The starting design is an antibody Fv modeled against a DUF2690 domain-containing protein from Streptomyces. It sits across a loop of the target and the strands beside it, with VH mostly on the loop and VL reaching onto the strands. All structures and effects on binding are computed estimates, untested by experiment.

Target sequence: DLERRVNLRLRRQVLLLCAAMVTPAAVVHASRTTASQPAARPPVCTLRSCEGRNPRTTACEDPVTTASHTAADGARLEIRLSPSCRAGWIRAWPTHPGFGIEITGPDARPQSAVEGARPAGGEVTTTTMIAAPHPGSLRACYYPSLGHPGRECFYGTRAP

Starting design: VH: QVQLQQSGPEVVKPGASVKMSCKASGYTSTEDPMHWVRQKPGQGLDWIGYISFDNGYPDYDEKFKGKATLTSDTSTSTAYMELSSLRSEDTAVYYCARLYFNRKKRTLLMYWGQGTLVTVSS VL: DIVMTQSPDSLAVSLGERVTMNCKSSQSLYLLYKGEDALAWYQQKPGQSPKLLIYWASKRASGVPDRFSGSGSGTDFTLTISSVQAEDVAVYYCQQLHDYWTFGGGTKLEIK

In silico complex, binder last:
């Protein structure tokens, strides 16, 4: 996974930098030689400008899971959030074809929904992104199929 | 062709229980649950609940919890409903029904059993 | 629970007349992931099981005559019979499939 590869490289870079910090230096000027952290790069989109974008191909590199749900039919769902992009979406692992997933912001806006077929090999299904100014107000709903009429909804909350 | 065959009529006394069946034949799928619907004489349709053949979990409309118990036997494609503590107001026809969505044609089909008349009489 | 309300409770019309009957839900029946309203209409003749007429609010089920049509969206739906025939004497039910199932109370159609 790309996220694990990036984290592994960052850890190695930090270790190498720490080894170079062991020098006896002139007392007065040592404090002025400390390098500043590079400025954080701006996100590729935020809030409204993320809407409708595919989370798998949009470089919101900080996604976290804020809520998880296991449906009565065994499907698993997650509300995903990028704090930097301030956008949310659903990831789902359904058990039946013909399911639906829907993510909704406050007052039923903004929304994204997908009807999916169960792919071979258990591939994940996602919605597109919606703006998430208030992550705890994101609601995810799962529709198992037309024959199983009960929907199951849950809200984004703090990480466990 | 899909057919839903229900068990025959029942005449019982107040306080008794009855268990009825609904057998699916023809095109059978474990993904399509069996629904149950009550119709009292001269009245409309009341959804009771459903049971899924693939996991055996039932779900009920609130007013039938404790009155109806739904079970299934996947090996015979048969769903069952037991009604307990019967009273005269439980006299009704009880239907089973199954919804099928043809994904290729994008058409929806609804199959209904012929109904089981339960008469509760002193 | 989504409540379904039908009106009128009954109506009597002459053969060949156009008939409309209404169904109102307490919440929107629109399913965003389907792009459709989860509303169906059934016909039930005396002594028979219900028969599906209309699904997705406006799509005729297989074998249903063209004189039956459904319309509406969101919370307000209409079943229309363009030219009533003797065989149309029945009770008509709407049903929501948005969250569990709920049926309306029915509209009884009679011929004068």
């Amino acid at each position: 996974d790309l996220e694990r590869r990036v984290n592994l490289r960052l850890r190695r870079q930090v270790l190498l930098l720490c080894a170079a910090m062991v020098t006896p230096a002139a007392v007065v000027h040592a404090s002025r030689t400390t390098a500043s952290q590079p400025a954080a790069r701006p996100p590729v989109c935020t809030l409204r400008s993320c809407e409708g974008r595919n989370p798998r191909t949009t470089a919101c590199e900080d996604p976290v899971t804020t809520a998880s749900h296991t449906a009565a039919d065994g499907a698993r769902l997650e509300i995903r959030l990028s704090p930097s992009c301030r956008a949310g979406w659903i990831r789902a692992w359904p058990t039946h074809p013909g399911f639906g997933i829907e993510i909704t912001g406050p007052d039923a806006r903004p929304q994204s929904a997908v009807e999916g077929a169960r792919p071979a090999g258990g591939e994940v299904t996602t919605t597109t992104m919606i703006a998430a100014p208030h992550p705890g107000s994101l609601r995810a709903c799962y529709y198992p199929s037309l024959g199983h009429p009960g929907r199951e909804c849950f809200y984004g909350t703090r990480a466990p | 062709q899909v057919q839903l065959q229900q068990s025959g009529p029942e005449v019982v006394k107040p306080g008794a229980s009855v268990k009825m069946s609904c057998k699916a034949s023809g095109y059978t799928s474990t993904e399509d649950p069996m629904h149950w619907v009550r119709q009292k004489p001269g009245q409309g349709l009341d959804w009771i609940g459903y049971i899924s053949f693939d996991n055996g979990y039932p779900d009920y409309d609130e007013k039938f919890k404790g009155k109806a118990t739904l079970t299934s036997d996947t090996s015979t494609s048969t769903a069952y409903m037991e009604l307990s503590s019967l009273r005269s107001e439980d006299t009704a026809v009880y239907y089973c029904a199954r919804l099928y969505f043809n994904r290729k044609k994008r058409t929806l089909l609804m199959y209904w059993g012929q109904g089981t008349l339960v008469t509760v009489s002193s | 629970d989504i409540v379904m309300t039908q009106s009128p409770d009954s109506l009597a019309v002459s053969l060949g007349e156009r008939v409309t009957m209404n169904c109102k839900s307490s919440q929107s029946l629109y399913l965003l992931y389907k792009g459709e309203d989860a509303l169906a209409w059934y016909q039930q003749k005396p002594g028979q099981s219900p028969k599906l007429l209309i699904y997705w609010a406006s799509k005729r089920a297989s074998g249903v005559p063209d004189r039956f049509s459904g319309s509406g969206s969101g919370t307000d739906f209409t079943l229309t019979i363009s030219s009533v025939q003797a065989e149309d004497v029945a009770v008509y039910y709407c049903q929501q499939l948005h969250d569990y199932w709920t049926f309306g109370g029915g509209t009884k159609l009679e011929i004068k």

Numbering is sequential along each chain; binder residues are marked VH or VL, and unmarked residues are the target's. VH Pro33, VH His35, VH Tyr50 and VH Ser52 gather around Gly147, His148 and Pro149, while CDR-H3 and VL Trp56 meet Leu146. VL Tyr33 lies across the strands, and VL Lys34 forms a salt bridge with Glu115. Each design is compared with the parent sequence, the best so far.

The first design has aspartate in place of VH Ser52 and tyrosine in place of VH Phe101, and looks like an improvement in predicted binding. VH Asp52 keeps the hydrogen bond to His148, and VH Tyr101 still rests against Leu146. A carboxylate may suit the imidazole better than a hydroxyl does, though either edit could be responsible. Both enter the parent sequence.

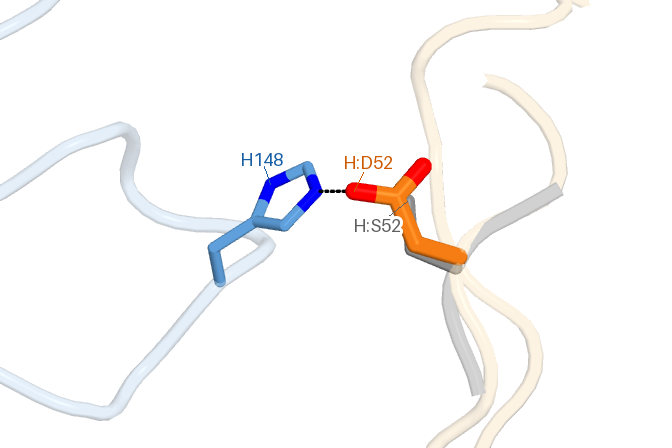
Aspartate in place of VH Ser52 beside His148, with the old side chain gray, the new one orange and target residues blue. Each close-up shows one of several predicted models, with close polar atoms joined by dashes; only those that persist from model to model count as bonds in the text.

Asparagine in place of VL Tyr33, with tryptophan in place of VL Tyr100, sharply lowers predicted affinity. No reliable pose emerges. In the parent, VL Tyr33 covers Phe99, Gly100, Glu115 and Tyr143, a surface that asparagine may be too small to span. Tryptophan might also crowd Pro149 and Gly150, where VL Tyr100 sits.

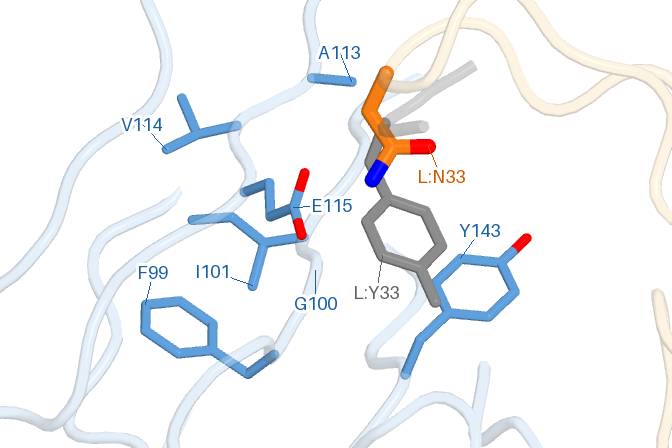
Asparagine in place of VL Tyr33, laid onto the parent's pose near Phe99, Gly100, Glu115 and Tyr143.

With leucine in place of both VH Pro33 and VH Asn55, and phenylalanine in place of VH Leu108, modeled binding deteriorates greatly. The complex cannot be placed with confidence. VH Asn55 and VH Leu108 only graze the target in the parent, so suspicion falls on losing the compact proline against Gly147 and His148.

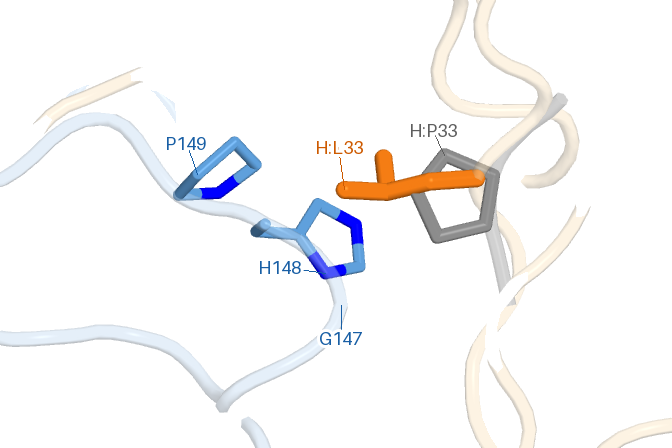
Leucine in place of VH Pro33, laid onto the parent's pose near Gly147, His148 and Pro149.

Asparagine in place of VH Tyr50, histidine in place of VL Tyr33 and serine in place of VL Trp56 make a large step backward in predicted binding. The pose is uncertain. The edits shrink aromatic side chains at His148 and Pro149, on the strands and at Leu146, respectively, so no single loss can be blamed.

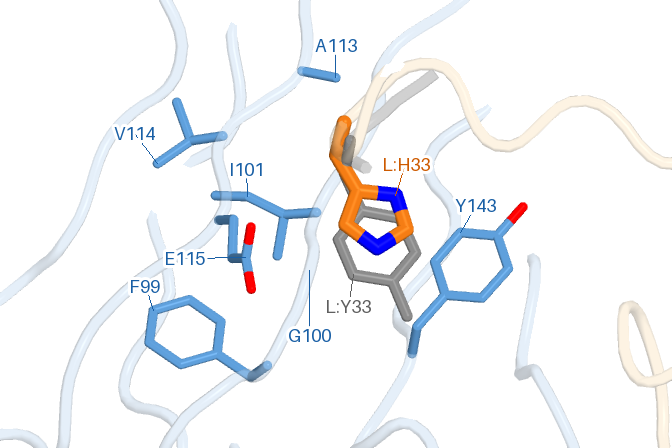
Histidine in place of VL Tyr33, laid onto the parent's pose near Phe99, Gly100, Glu115 and Tyr143.

The next design has leucine in place of VH Pro33, valine in place of VH Tyr101 and proline in place of VL Tyr33, and is expected to bind far less well. Without a dependable pose, explanation rests on the parent: the edits alter the fit against Gly147 and remove aromatic rings from Leu146 and the strands. Proline may also distort CDR-L1.

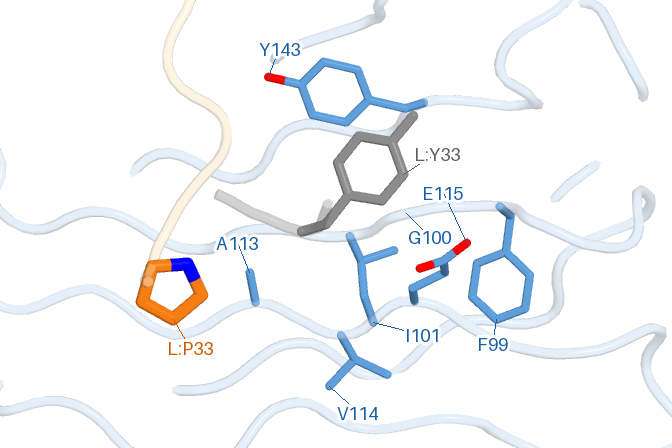
Proline in place of VL Tyr33, laid onto the parent's pose near Phe99, Gly100, Glu115 and Tyr143.

Lysine in place of VH Tyr57, phenylalanine in place of VL Leu97 and glutamate in place of VL His98 look like a gain in computed affinity. VL Phe97 reaches Leu146, which the leucine does not steadily touch. VL Glu98 turns marginal contacts into a hydrogen bond with Tyr143 and a salt bridge with Arg151, while VH Lys57 gives up only a glancing contact with Ala72. Nearby, VL Tyr33 gains a backbone hydrogen bond to Glu102. Added nonpolar packing and charge pairing plausibly explain the gain, and all three edits are carried forward.

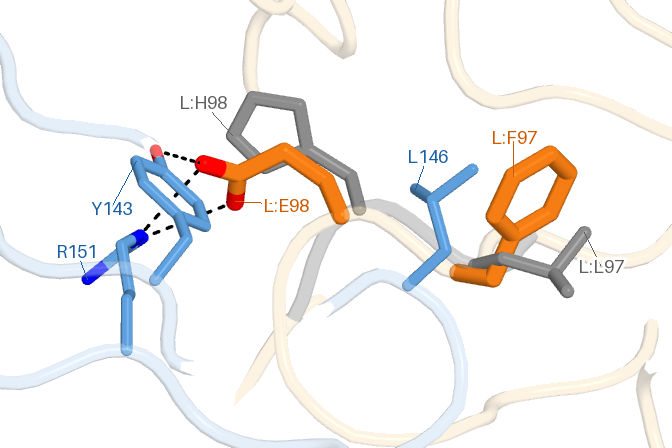
Glutamate in place of VL His98 and phenylalanine in place of VL Leu97, with Tyr143, Leu146 and Arg151.

Tryptophan in place of VH Glu31, with asparagine in place of VL Tyr100, keeps predicted affinity near baseline. The tryptophan settles against His96, whereas the glutamate only brushes His148. The asparagine loses most of the tyrosine's contact with Pro149 and Gly150. These changes may cancel or may both matter little, and the parent sequence stands.

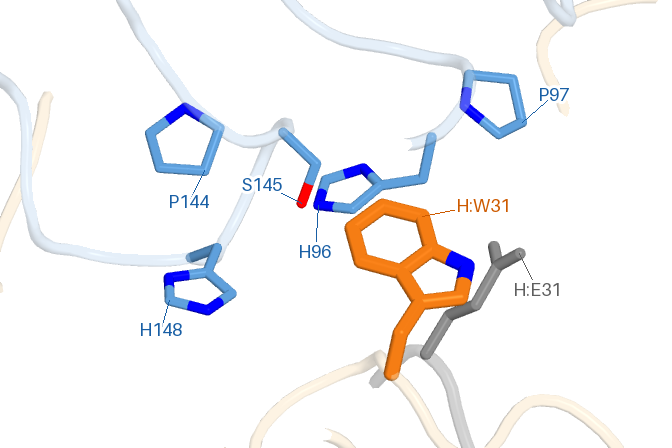
Tryptophan in place of VH Glu31, near His96, Pro97 and His148.

With glutamate in place of VH Pro33 and aspartate in place of VL Tyr100, computed binding falls steeply. No convincing pose is found. Both edits put negative charge where rings lie against the loop between Gly147 and Gly150, and burying carboxylates there would probably be costly.

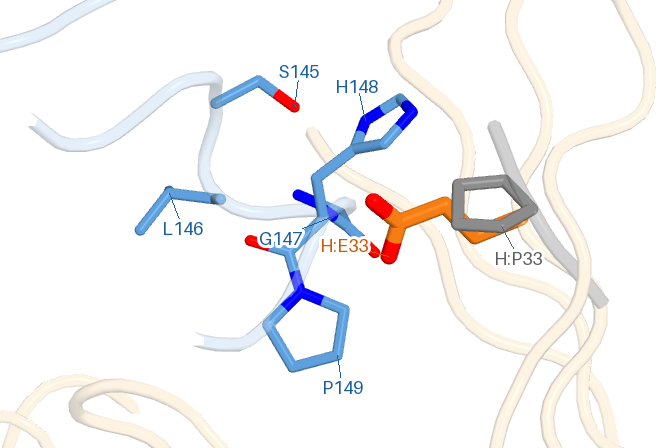
Glutamate in place of VH Pro33, laid onto the parent's pose near Gly147, His148 and Pro149.

Threonine in place of VH Asp52, glutamine in place of VH Arg103 and tryptophan in place of VL Tyr100 are a major setback for predicted binding. The pose is again unreliable. The edits remove the carboxylate at His148 and the long side chain against Pro97 and Gly98, while adding bulk beside Pro149; any of these could contribute.

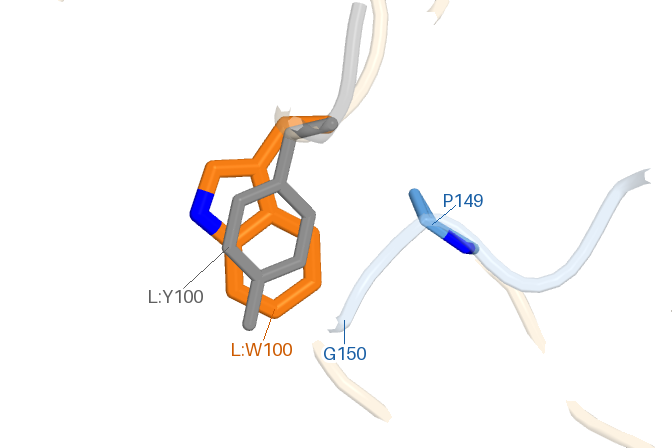
Tryptophan in place of VL Tyr100, with Pro149 and Gly150.

Histidine in place of VL Tyr33, with phenylalanine in place of VL Tyr100, is predicted to do little to binding. The histidine loses Phe99 but keeps the other strand contacts and adds a hydrogen bond to Glu102. The phenylalanine lies on Pro149 and Gly150 as tyrosine does, with a backbone hydrogen bond to Pro149. A smaller ring can apparently serve on the strands in this setting, but neither edit is retained.

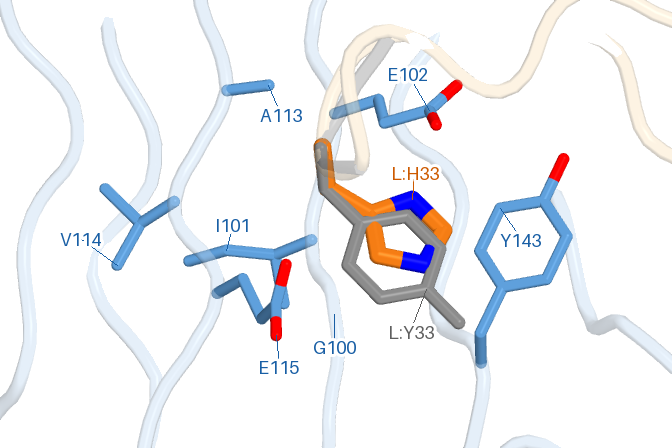
Histidine in place of VL Tyr33, near Gly100, Glu102, Glu115 and Tyr143.

Serine in place of VH Pro58, histidine in place of VH Tyr100 and valine in place of VL Tyr100 look like an advance in modeled binding. Neither VH position steadily touches the target before or after, and the valine only skims Pro149. VH Tyr50 and VH Asp52 gain packing on His148, and VH Leu99 on Gly147, while VL Asp99 loses a salt bridge with Arg151. Similar VH gains accompany asparagine at VL position 100 without benefit, so the contacts do not fully explain the result. All three edits join the parent sequence.

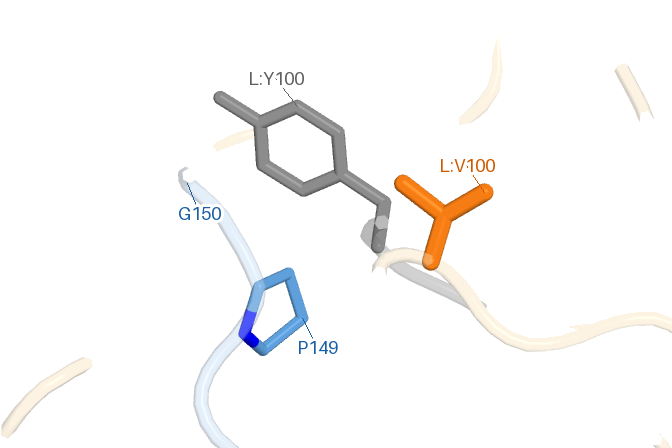
Valine in place of VL Tyr100, with Pro149 and Gly150.

Asparagine in place of VL Tyr33, with alanine in place of VL Val100, lowers expected affinity drastically. No trustworthy pose results. Since the valine contributes little direct contact, losing the ring on the strands is the likelier cause, consistent with the earlier asparagine there.

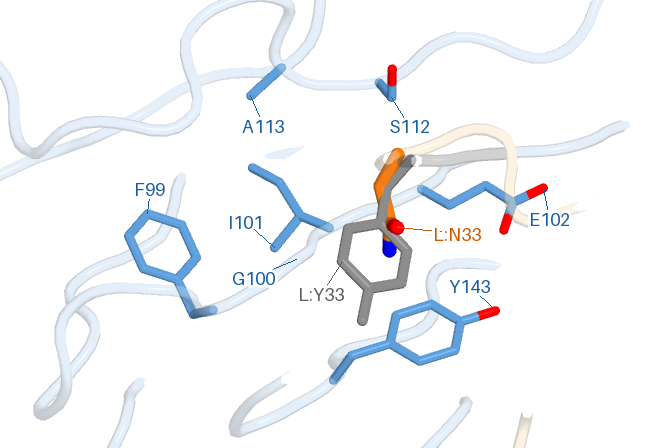
Asparagine in place of VL Tyr33, near Phe99, Gly100, Glu102 and Tyr143.

With tyrosine in place of VH Pro33 and valine in place of VL Leu32, predicted binding worsens markedly. The pose shifts, and the tyrosine meets Ser145 and His148 rather than Gly147 and His148. The hydrogen bonds from VH His35 to Gly147 and from VH Asp52 to His148 disappear, although VH His35 now bonds to His148. The valine keeps the backbone bond to Glu102 and trades Gln111 for Pro110. The bulky tyrosine may be displacing the loop.

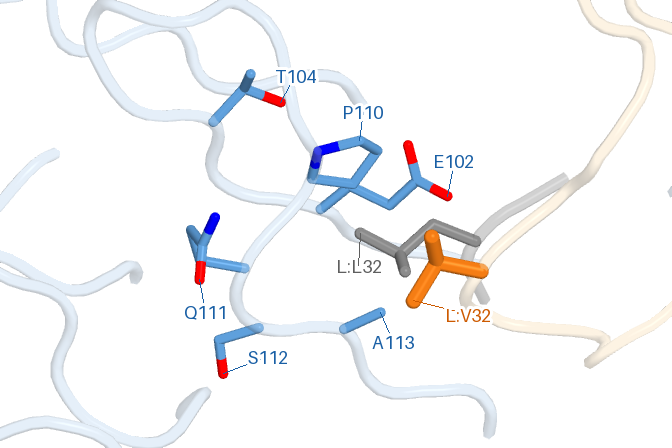
Valine in place of VL Leu32, near Glu102, Pro110, Gln111 and Ala113.

Glutamine in place of VH Arg103 and tryptophan in place of VL Asp99 are a long step back in computed affinity. The glutamine hydrogen-bonds to the Gly98 backbone but loses the arginine's packing there and on Pro97. The tryptophan still touches Pro149 and Arg151 but lacks the aspartate's hydrogen bonds to the Gly150 and Arg151 backbone. VH His35 and VL Leu32 also lose their bonds to Gly147 and Glu102, suggesting that the new packing does not repay the lost polar anchors.

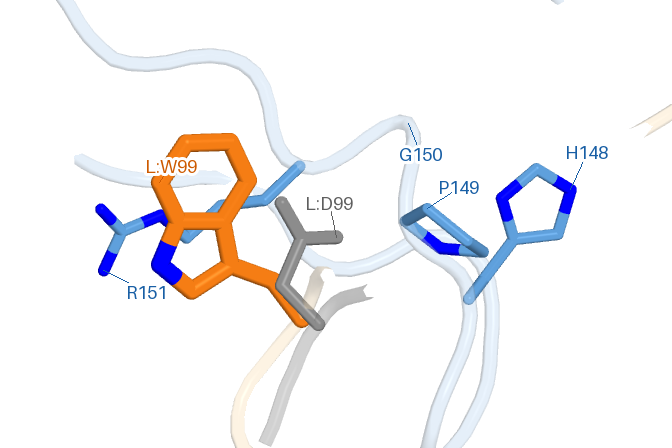
Tryptophan in place of VL Asp99, near Pro149, Gly150 and Arg151.

Serine in place of VH Asp52, with isoleucine in place of VH Met110, is predicted to reduce binding. The serine keeps both the hydrogen bond and the packing at His148, and neither residue at VH position 110 steadily contacts the target. The result agrees with the first design in favoring aspartate, though the isoleucine could act indirectly.

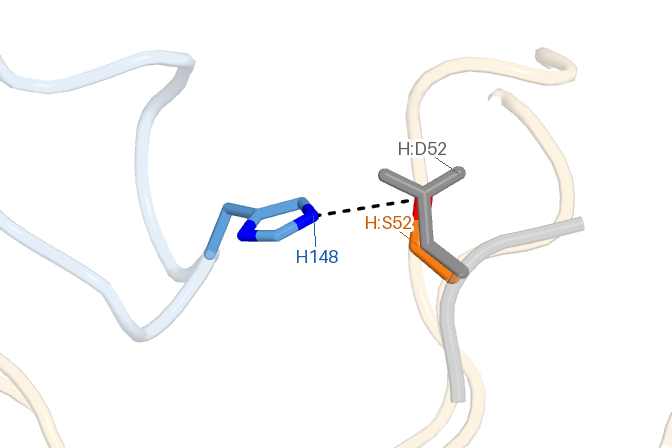
Serine in place of VH Asp52, beside His148.

The best design overall is the eleventh, which has a confidently modeled interface and is predicted to bind far better than the start. It carries VH Asp52, VH Lys57, VH Ser58, VH His100 and VH Tyr101, together with VL Phe97, VL Glu98 and VL Val100.

Final design: VH: QVQLQQSGPEVVKPGASVKMSCKASGYTSTEDPMHWVRQKPGQGLDWIGYIDFDNGKSDYDEKFKGKATLTSDTSTSTAYMELSSLRSEDTAVYYCARLHYNRKKRTLLMYWGQGTLVTVSS VL: DIVMTQSPDSLAVSLGERVTMNCKSSQSLYLLYKGEDALAWYQQKPGQSPKLLIYWASKRASGVPDRFSGSGSGTDFTLTISSVQAEDVAVYYCQQFEDVWTFGGGTKLEIK

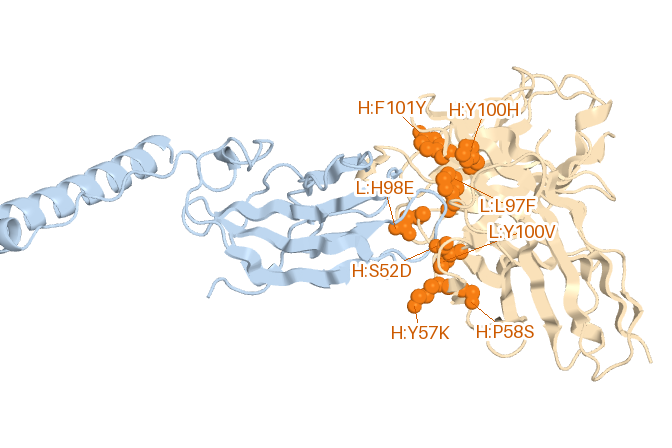
The final complex, with the target pale blue, the binder pale orange and side chains that differ from the start shown as orange spheres.

The predictions favor a binder that encloses the loop from Leu146 to Arg151 while holding the adjacent strands. Leu146 suits nonpolar and aromatic neighbors: VH Leu99, VH Tyr101, VL Trp56 and VL Phe97. Gly147 through Pro149 suit the compact VH Pro33, the ring of VH Tyr50 and hydrogen bonds from VH His35 and VH Asp52. Acidic side chains at VL positions 98 and 99 engage Arg151 and the neighboring backbone. The strands favor a ring at VL position 33, tyrosine or possibly histidine, with VL Lys34 pairing with Glu115 and VH Arg103 lying on Pro97 and Gly98. VL position 100 needs no ring, and the best design has valine there.

Because every design combines edits, the cautions are inferences. The predictions disfavor replacing VH Pro33 with larger residues, asparagine or proline at VL position 33, tryptophan at VL positions 99 or 100, glutamine at VH position 103, and removing several aromatic contacts at once.